Reshaping a nanobody against a branched-chain amino acid aminotransferase

The target was a branched-chain amino acid aminotransferase from an unclassified Candidatus Arthromitus, possibly just one domain of the protein. Its site combined helical surface with neighbouring loops.

The target sequence: MEMEFKFKKFLFNGELISETEFKDYYEYHKKNVYEVIRIINSKILFLNDHISRLSNSILLMYGNKINLDDLIPNIEKVIQENEIFNGNIKIEFIFKDDKVNIYIYPISFYYPDTRFGVTSVTLNIERDNPYIKSYNYSLKKKMEKSIEDNGVYEVLLVNKDGLITEGSRSNIYFIKDDSFFTAPIHMVLNGVTRINVNKIIRNLGFNLFENAVHVDDIDKFDACFLTSTSSNVLSINRINDIQINSSENKYLNMVSSSFEKYLKKI

The starting binder, a nanobody: EVQLVESGGGLVQPGGSLRLSCAASGYTLSDFAMGWYRQAPGKGREFVAAIFPGGGTNYADSVKGRFTISRDNSKNTVYLQMNSLRAEDTAVYYCAAIGLNGSVDSYWGQGTQVTVSS

Computed backbone of the complex, before any changes:
Amino acid sequence: MEMEFKFKKFLFNGELISETEFKDYYEYHKKNVYEVIRIINSKILFLNDHISRLSNSILLMYGNKINLDDLIPNIEKVIQENEIFNGNIKIEFIFKDDKVNIYIYPISFYYPDTRFGVTSVTLNIERDNPYIKSYNYSLKKKMEKSIEDNGVYEVLLVNKDGLITEGSRSNIYFIKDDSFFTAPIHMVLNGVTRINVNKIIRNLGFNLFENAVHVDDIDKFDACFLTSTSSNVLSINRINDIQINSSENKYLNMVSSSFEKYLKKI
Amino acid sequence: EVQLVESGGGLVQPGGSLRLSCAASGYTLSDFAMGWYRQAPGKGREFVAAIFPGGGTNYADSVKGRFTISRDNSKNTVYLQMNSLRAEDTAVYYCAAIGLNGSVDSYWGQGTQVTVSS
Repeated sequence: MEMEFKFKKFLFNGELISETEFKDYYEYHKKNVYEVIRIINSKILFLNDHISRLSNSILLMYGNKINLDDLIPNIEKVIQENEIFNGNIKIEFIFKDDKVNIYIYPISFYYPDTRFGVTSVTLNIERDNPYIKSYNYSLKKKMEKSIEDNGVYEVLLVNKDGLITEGSRSNIYFIKDDSFFTAPIHMVLNGVTRINVNKIIRNLGFNLFENAVHVDDIDKFDACFLTSTSSNVLSINRINDIQINSSENKYLNMVSSSFEKYLKKI
Repeated sequence: EVQLVESGGGLVQPGGSLRLSCAASGYTLSDFAMGWYRQAPGKGREFVAAIFPGGGTNYADSVKGRFTISRDNSKNTVYLQMNSLRAEDTAVYYCAAIGLNGSVDSYWGQGTQVTVSS
């Protein structure tokens, strides 16, 4: 999956290469793991969380043969060579024929207007391996088609038990009174933003329950929001036909403000 | 602390079967993916199979269709059923508990020897 973005250089197996050669070097394969890392003020956001998740994903997919000692210096090279002050970097490990190709390159990102929240629909899909951040081209296309066909920001995945697990590229939370609900870690990709938002929720003194919400219970909740690297804390004001006043919810706004305050101190 | 103890290794003829067990203590299965890895003499440790808390599985291409990973939550035990064994399956087999978030360490057993030889 290529993200068209103008940058100067990318890193391939530790070597800096001109952007003009990207298509000559890049080769997608189904057996892959990746991370998308946010850069704020030329600094790497949540670096340790990303490295740990990447290391575990590689271990669970390929095994323990990959030396990661140069990963952080290589990310910093890409930041420097592309003069990135604010932006996103994708790190991809692509496994083919007992070899691994490692790509580090800038990608584009988009922040939605958060004043009114975003819209979503549900989609009955259960991921085979939700715990690993791996690019599945056919699954991604199915989810993107649903987003396009319904004119929404995100799709919410629903498993065979009717439980809402996660978005296509985000984690999801529901709020009832001053309590927060999100799918248990065993049902979802444990997003790096989710990890840090959970700390904020607990530090503010709110209860956080790892219980997935059933699609039939959506209208029983006061608010709903997404977390992701690119969207921070993003309210959802509609799921299917159900309107939810999420962008005006007091507790959601307290969590969102605390997250933004943390980002400003980087 | 998580402790993992493998058992069930041994000598078996080509085409035979073995079932490895990994008994876990000091841990909640929902916090970990469980995996089997192997290391043949003179080679690095390679992935064999993993089972996730939700029951999803992942297998190395070299063992698909021959090996099955499973778990029994009541016994806090993970199994590797190895069928149609080949000489290249000879290795020390390690059980691992792999953390699902970035702050949780991975834990490894001490290994059990599997030898496939006539």

Residues are numbered sequentially along each chain, without an antibody numbering scheme. Every structure and outcome here was computed, with each interface judged from a prediction and nothing measured.

At the outset, the binder's framework and CDR3 lay against a target helix bearing Ser52, Asn56, Leu59 and Leu60, while CDR2 reached across to the target's Tyr131 and His186. Each design was made from the best so far, the parent sequence, and compared with it.

We began in CDR2 with phenylalanine 52 to arginine, which was predicted to make a looser binder. The phenyl ring had rested against the target's Leu60, Asn129, Tyr131 and Ile132, and with arginine the binder could not be placed reliably. A charge probably suited this largely hydrophobic patch poorly, and the edit was dropped.

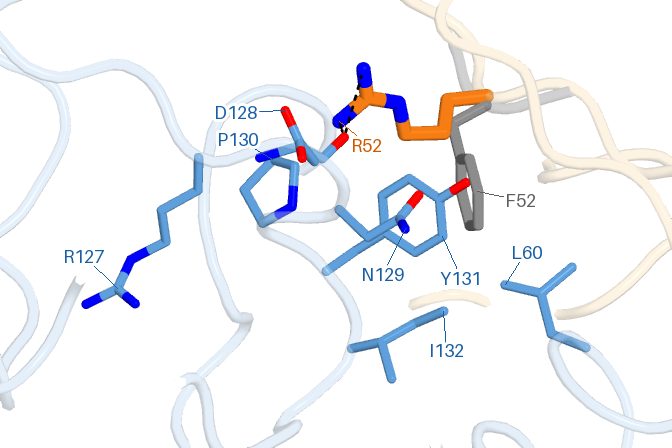
Phenylalanine 52 to arginine near the target's Leu60, Tyr131 and Ile132, with the old side chain gray, the new one orange and target residues blue. Each close-up shows one of several predicted models, with close polar atoms joined by dashes; the description keeps to bonds found in a majority of the models.

The phenylalanine 52 to tyrosine variant was expected to bind about equally. Tyrosine still met the target's Leu60, Asn129 and Tyr131, though not Ile132. Keeping an aromatic ring seemed to be enough, and the hydroxyl brought no evident benefit. The parent sequence stood.

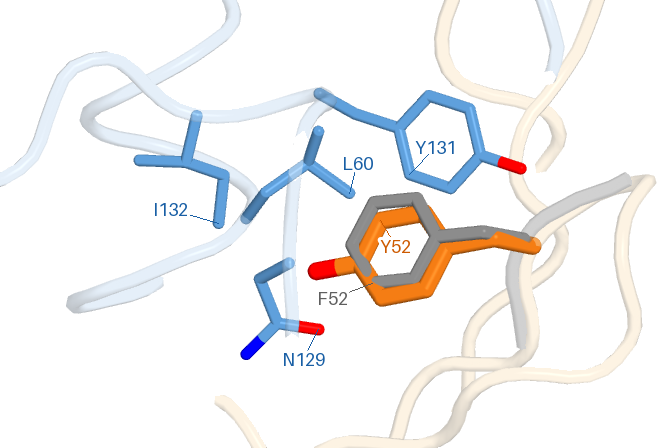
Phenylalanine 52 to tyrosine, with the target's Leu60, Asn129, Tyr131 and Ile132.

With alanine 33 to leucine in CDR1 and proline 53 to methionine in CDR2, predicted binding worsened. The alanine had touched the target's Leu60, and the proline its Tyr131 and His186. The variant had no dependable placement, so crowding by either larger side chain was only a guess. Neither edit was kept.

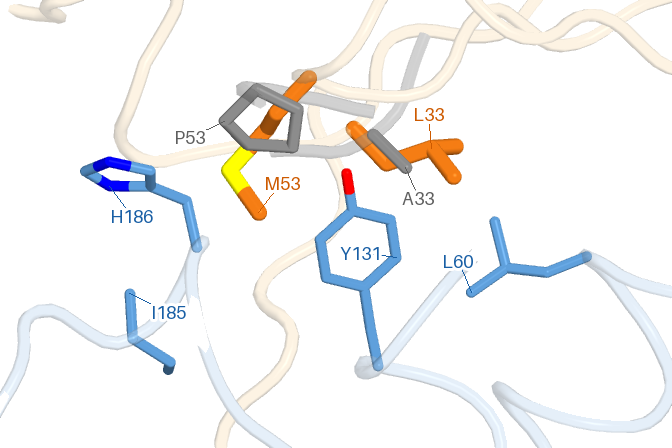
Alanine 33 to leucine and proline 53 to methionine, with the target's Leu60, Tyr131, Ile185 and His186.

Against the parent sequence, alanine 33 to valine with glycine 99 to alanine ranked lower for predicted binding. The binder's Gly99, in CDR3, had hydrogen-bonded through its backbone to the target's Asn56. Again the binding geometry became uncertain. There may have been little room beside the helix at either position, and both edits were discarded.

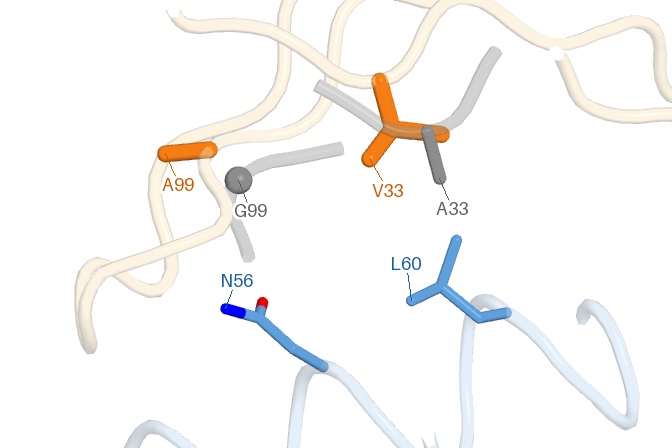
Alanine 33 to valine and glycine 99 to alanine, with the target's Asn56 and Leu60.

If valine 104 to lysine were made in CDR3, binding would be expected to improve. Both side chains only grazed the target's Asn56, so the contacts did not explain the gain. This design became the parent sequence.

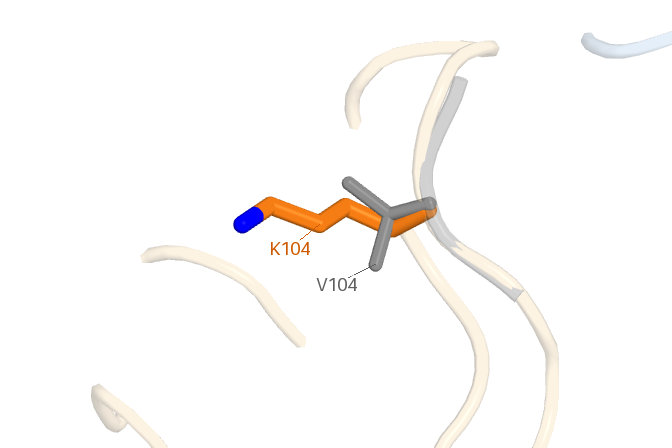
Valine 104 to lysine, with no target residue near enough to be drawn.

Proline 53 to tryptophan with isoleucine 98 to lysine was predicted to make a far looser binder. Ile98, in the binder's CDR3, had nestled against the target's Asn56, Leu59 and Leu60, and the variant yielded no trustworthy complex. A charge beside those leucines could have been costly, as could the bulky tryptophan. We kept neither.

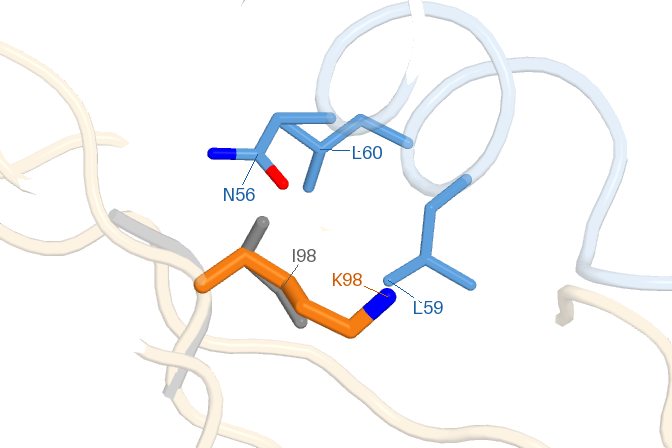
Isoleucine 98 to lysine, laid onto the earlier design's pose, with the target's Asn56, Leu59 and Leu60.

A design with three CDR3 edits, isoleucine 98 to valine, asparagine 101 to glycine and serine 106 to threonine, was predicted to bind better. Valine preserved the contacts with the target's Asn56, Leu59 and Leu60, and glycine, like the asparagine, only brushed the surface. Threonine reached the target's Leu59, where serine had made no lasting contact. Its extra methyl group may have helped, but no edit was tested alone. All three were carried forward.

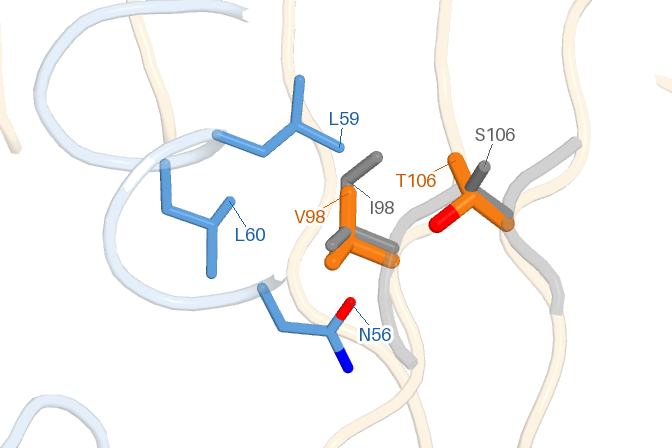
Isoleucine 98 to valine and serine 106 to threonine, with the target's Asn56, Leu59 and Leu60.

With alanine 50 to threonine and proline 53 to leucine, both in CDR2, predicted binding held. Threonine turned a faint contact with the target's Leu60 into close packing and a hydrogen bond to its backbone. Leucine kept the target's His186 but gave up Tyr131. Elsewhere, the binder's Phe52 left the target's Asn129, and the binder's Leu100 left the target's Ile185. Gains and losses perhaps cancelled, and the parent sequence stayed.

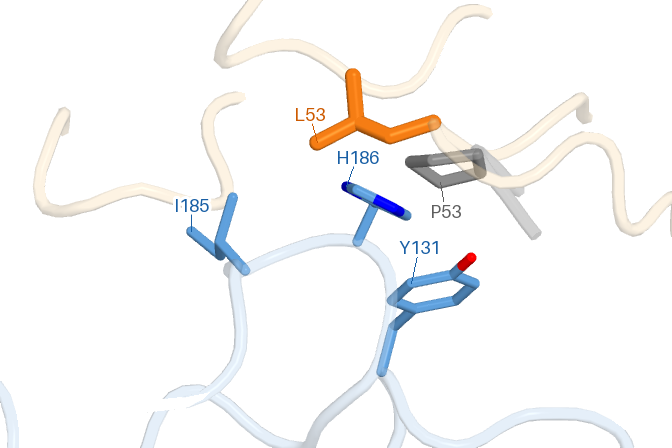
Proline 53 to leucine, with the target's Tyr131, Ile185 and His186.

Serine 30 to valine in CDR1 with phenylalanine 52 to isoleucine ranked below the parent sequence for predicted binding. Valine lost the serine's glancing contact with the target's His186. Isoleucine touched the target's Tyr131 and His186 but no longer Leu60, Asn129 or Ile132. The binder's Pro53 also lost its packing against the target's Tyr131, and the binder's Gly54 its backbone hydrogen bond to that residue. The pair was set aside.

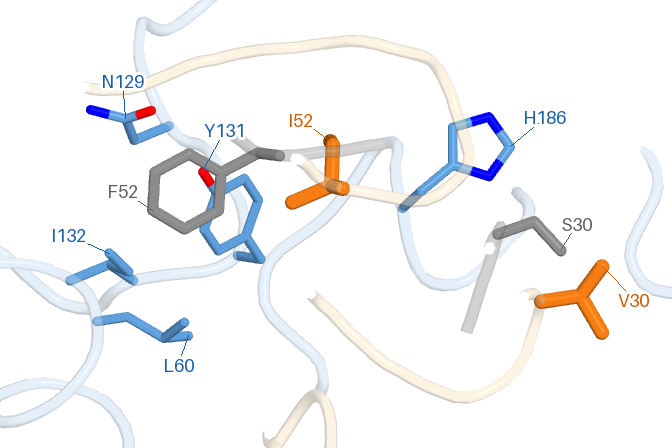
Serine 30 to valine and phenylalanine 52 to isoleucine, with the target's Leu60, Asn129, Tyr131, Ile132 and His186.

If serine 30 to asparagine and valine 98 to asparagine were made, binding would be expected to suffer severely. The prediction could not settle on a complex. The serine had been peripheral, whereas the valine had covered the target's Leu59 and Leu60, so a polar amide at binder position 98 was the likelier cause, though unproven. Neither edit went forward.

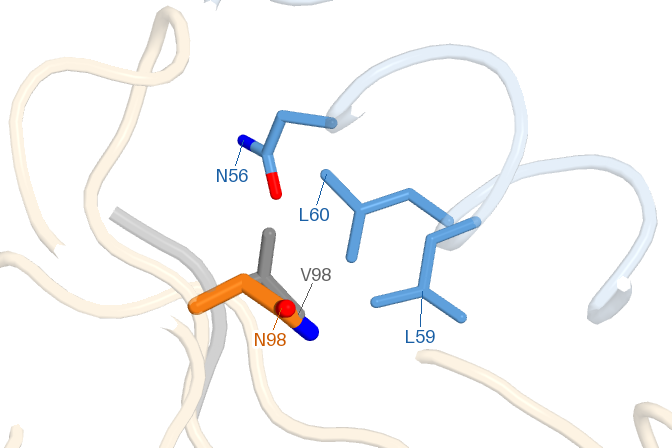
Valine 98 to asparagine, with the target's Asn56, Leu59 and Leu60.

Phenylalanine 52 to valine, on its own, was predicted to make a looser binder. Of the ring's partners on the target, valine reached only Tyr131, and the binder's Pro53 and Gly54 again lost their hold on that tyrosine. This suggested that the ring both bridged the target's helix and loop and positioned the rest of CDR2. Phenylalanine stayed.

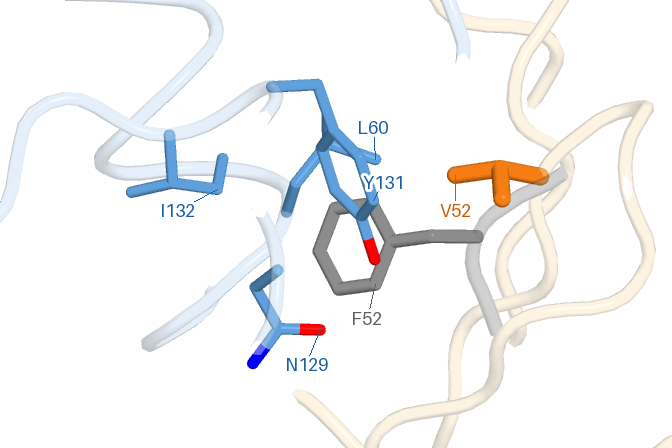
Phenylalanine 52 to valine, with the target's Leu60, Asn129, Tyr131 and Ile132.

The variant with proline 53 to leucine and glycine 56 to leucine, in CDR2, was predicted to bind far better. The binder's Leu53 lay against the target's Ile185 and His186. Its Leu56 covered the target's Asn129 and Tyr131, where glycine had merely skimmed Asp128 and Asn129. The binder's Phe52 traded the target's Asn129 for Met61, and its Leu100 left the target's Ile185. Hydrogen bonds also appeared from the binder's Ser103 and Thr106 to the target's Asp49 and Asn56, respectively.

Leu53 had brought no net gain alongside Thr50, which pointed toward the new binder surface at position 56, though the two leucines may have worked together. Both entered the parent sequence.

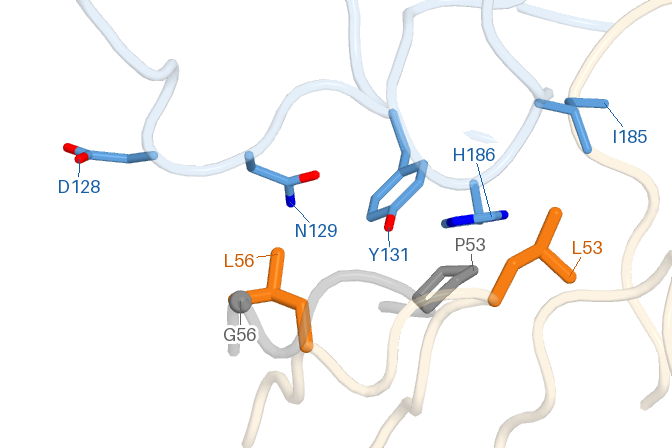
Proline 53 to leucine and glycine 56 to leucine, with the target's Asn129, Tyr131, Ile185 and His186.

With glycine 54 to alanine in CDR2, predicted binding held. The hydrogen bond to the target's Tyr131 survived, as a backbone interaction could. The binder's Lys104 gained contact with the target's Ser52, while its Val98 and Ser103 lost the target's Leu59 and Asp49, respectively. The methyl group seemed merely tolerated, and glycine was retained.

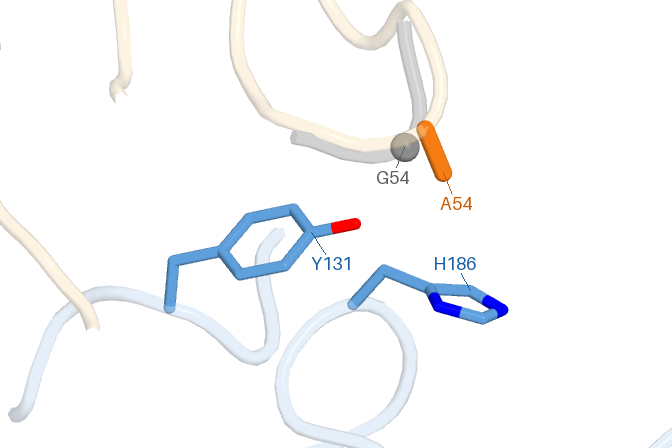
Glycine 54 to alanine, with the target's Tyr131 and His186.

Leucine 56 to methionine, valine 98 to phenylalanine and leucine 100 to tyrosine together ranked far below the parent sequence for predicted binding. Methionine kept the target's Asn129 but lost Tyr131. Phenylalanine touched the same helix residues as valine, and tyrosine kept the leucine's contacts while adding a hydrogen bond to the backbone of the target's Tyr131. However, the binder's Trp108 came away from the target's Leu59, and its Ser103 from the target's Asp49. The added rings may have disturbed the fit, although these changes hardly explained so large a drop. None of the edits was kept.

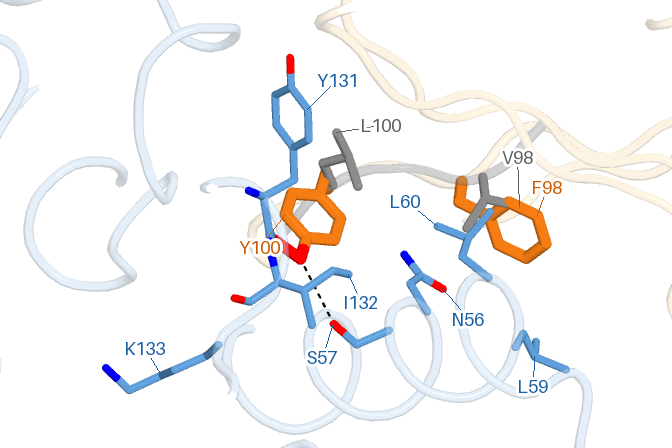
Valine 98 to phenylalanine and leucine 100 to tyrosine, with the target's Asn56, Leu59, Leu60 and Tyr131.

If leucine 100 to methionine and lysine 104 to leucine were made in CDR3, binding would be expected to improve. Methionine preserved the packing against the target's Tyr131 and the backbone hydrogen bond to its Asn190, which the binder's Gly101 now also bonded. Where lysine had hardly reached the surface, leucine settled against the target's Asp49, Ser52 and Ile195, and its backbone hydrogen-bonded to Asn56. That fuller fit plausibly outweighed the contacts lost from the binder's Val98 and Ser103 to the target's Leu59 and Asp49, though neither edit was isolated. Both were kept.

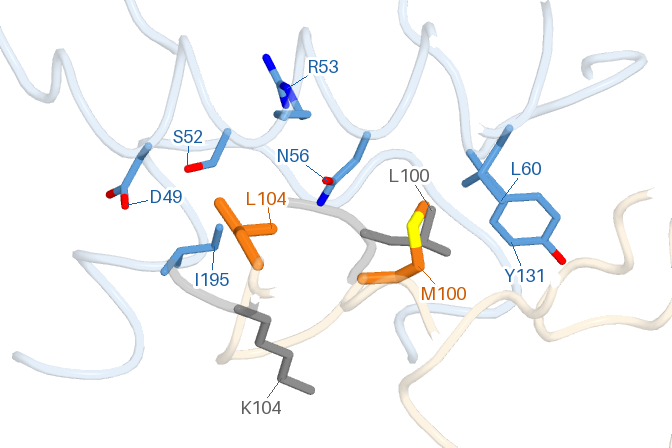
Leucine 100 to methionine and lysine 104 to leucine, with the target's Asp49, Ser52, Asn56, Tyr131 and Ile195.

That design was the best overall, with a confidently modelled interface and far better predicted binding than the start. It carried the new residues Leu53, Leu56, Val98, Met100, Gly101, Leu104 and Thr106.

Its sequence: EVQLVESGGGLVQPGGSLRLSCAASGYTLSDFAMGWYRQAPGKGREFVAAIFLGGLTNYADSVKGRFTISRDNSKNTVYLQMNSLRAEDTAVYYCAAVGMGGSLDTYWGQGTQVTVSS

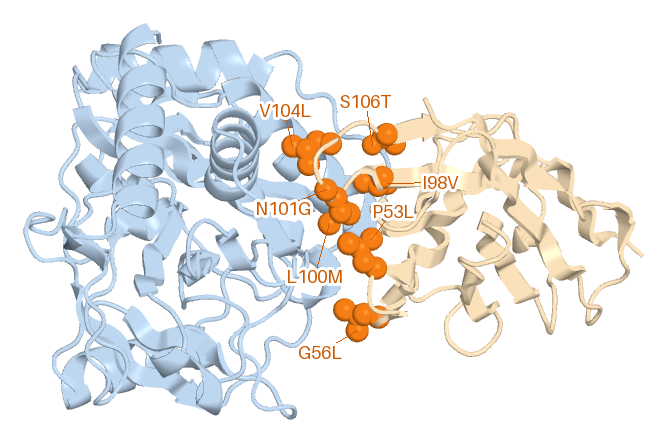
The whole final complex, with the target pale blue, the binder pale orange and the side chains that differ from the start as orange spheres.

So what did this target want? The predictions favored hydrophobic cover over its Leu59, Leu60 and Tyr131. On the binder, that meant an aromatic ring at 52, a modest aliphatic side chain at 98, and the framework's Tyr37, Phe47 and Trp108 against the helix region. The best design added leucines at 53, 56 and 104 and methionine at 100 to fill the edges. Backbone hydrogen bonds from binder positions 54 and 99 to 101 tied the loops to the target's Tyr131, Asn56 and Asn190.

The predictions argued against a charged or small branched side chain at binder position 52. With less certainty, because those edits came in groups, they also disfavored enlarging the binder's Ala33 or Gly99, or putting a charged, polar or aromatic residue at 98.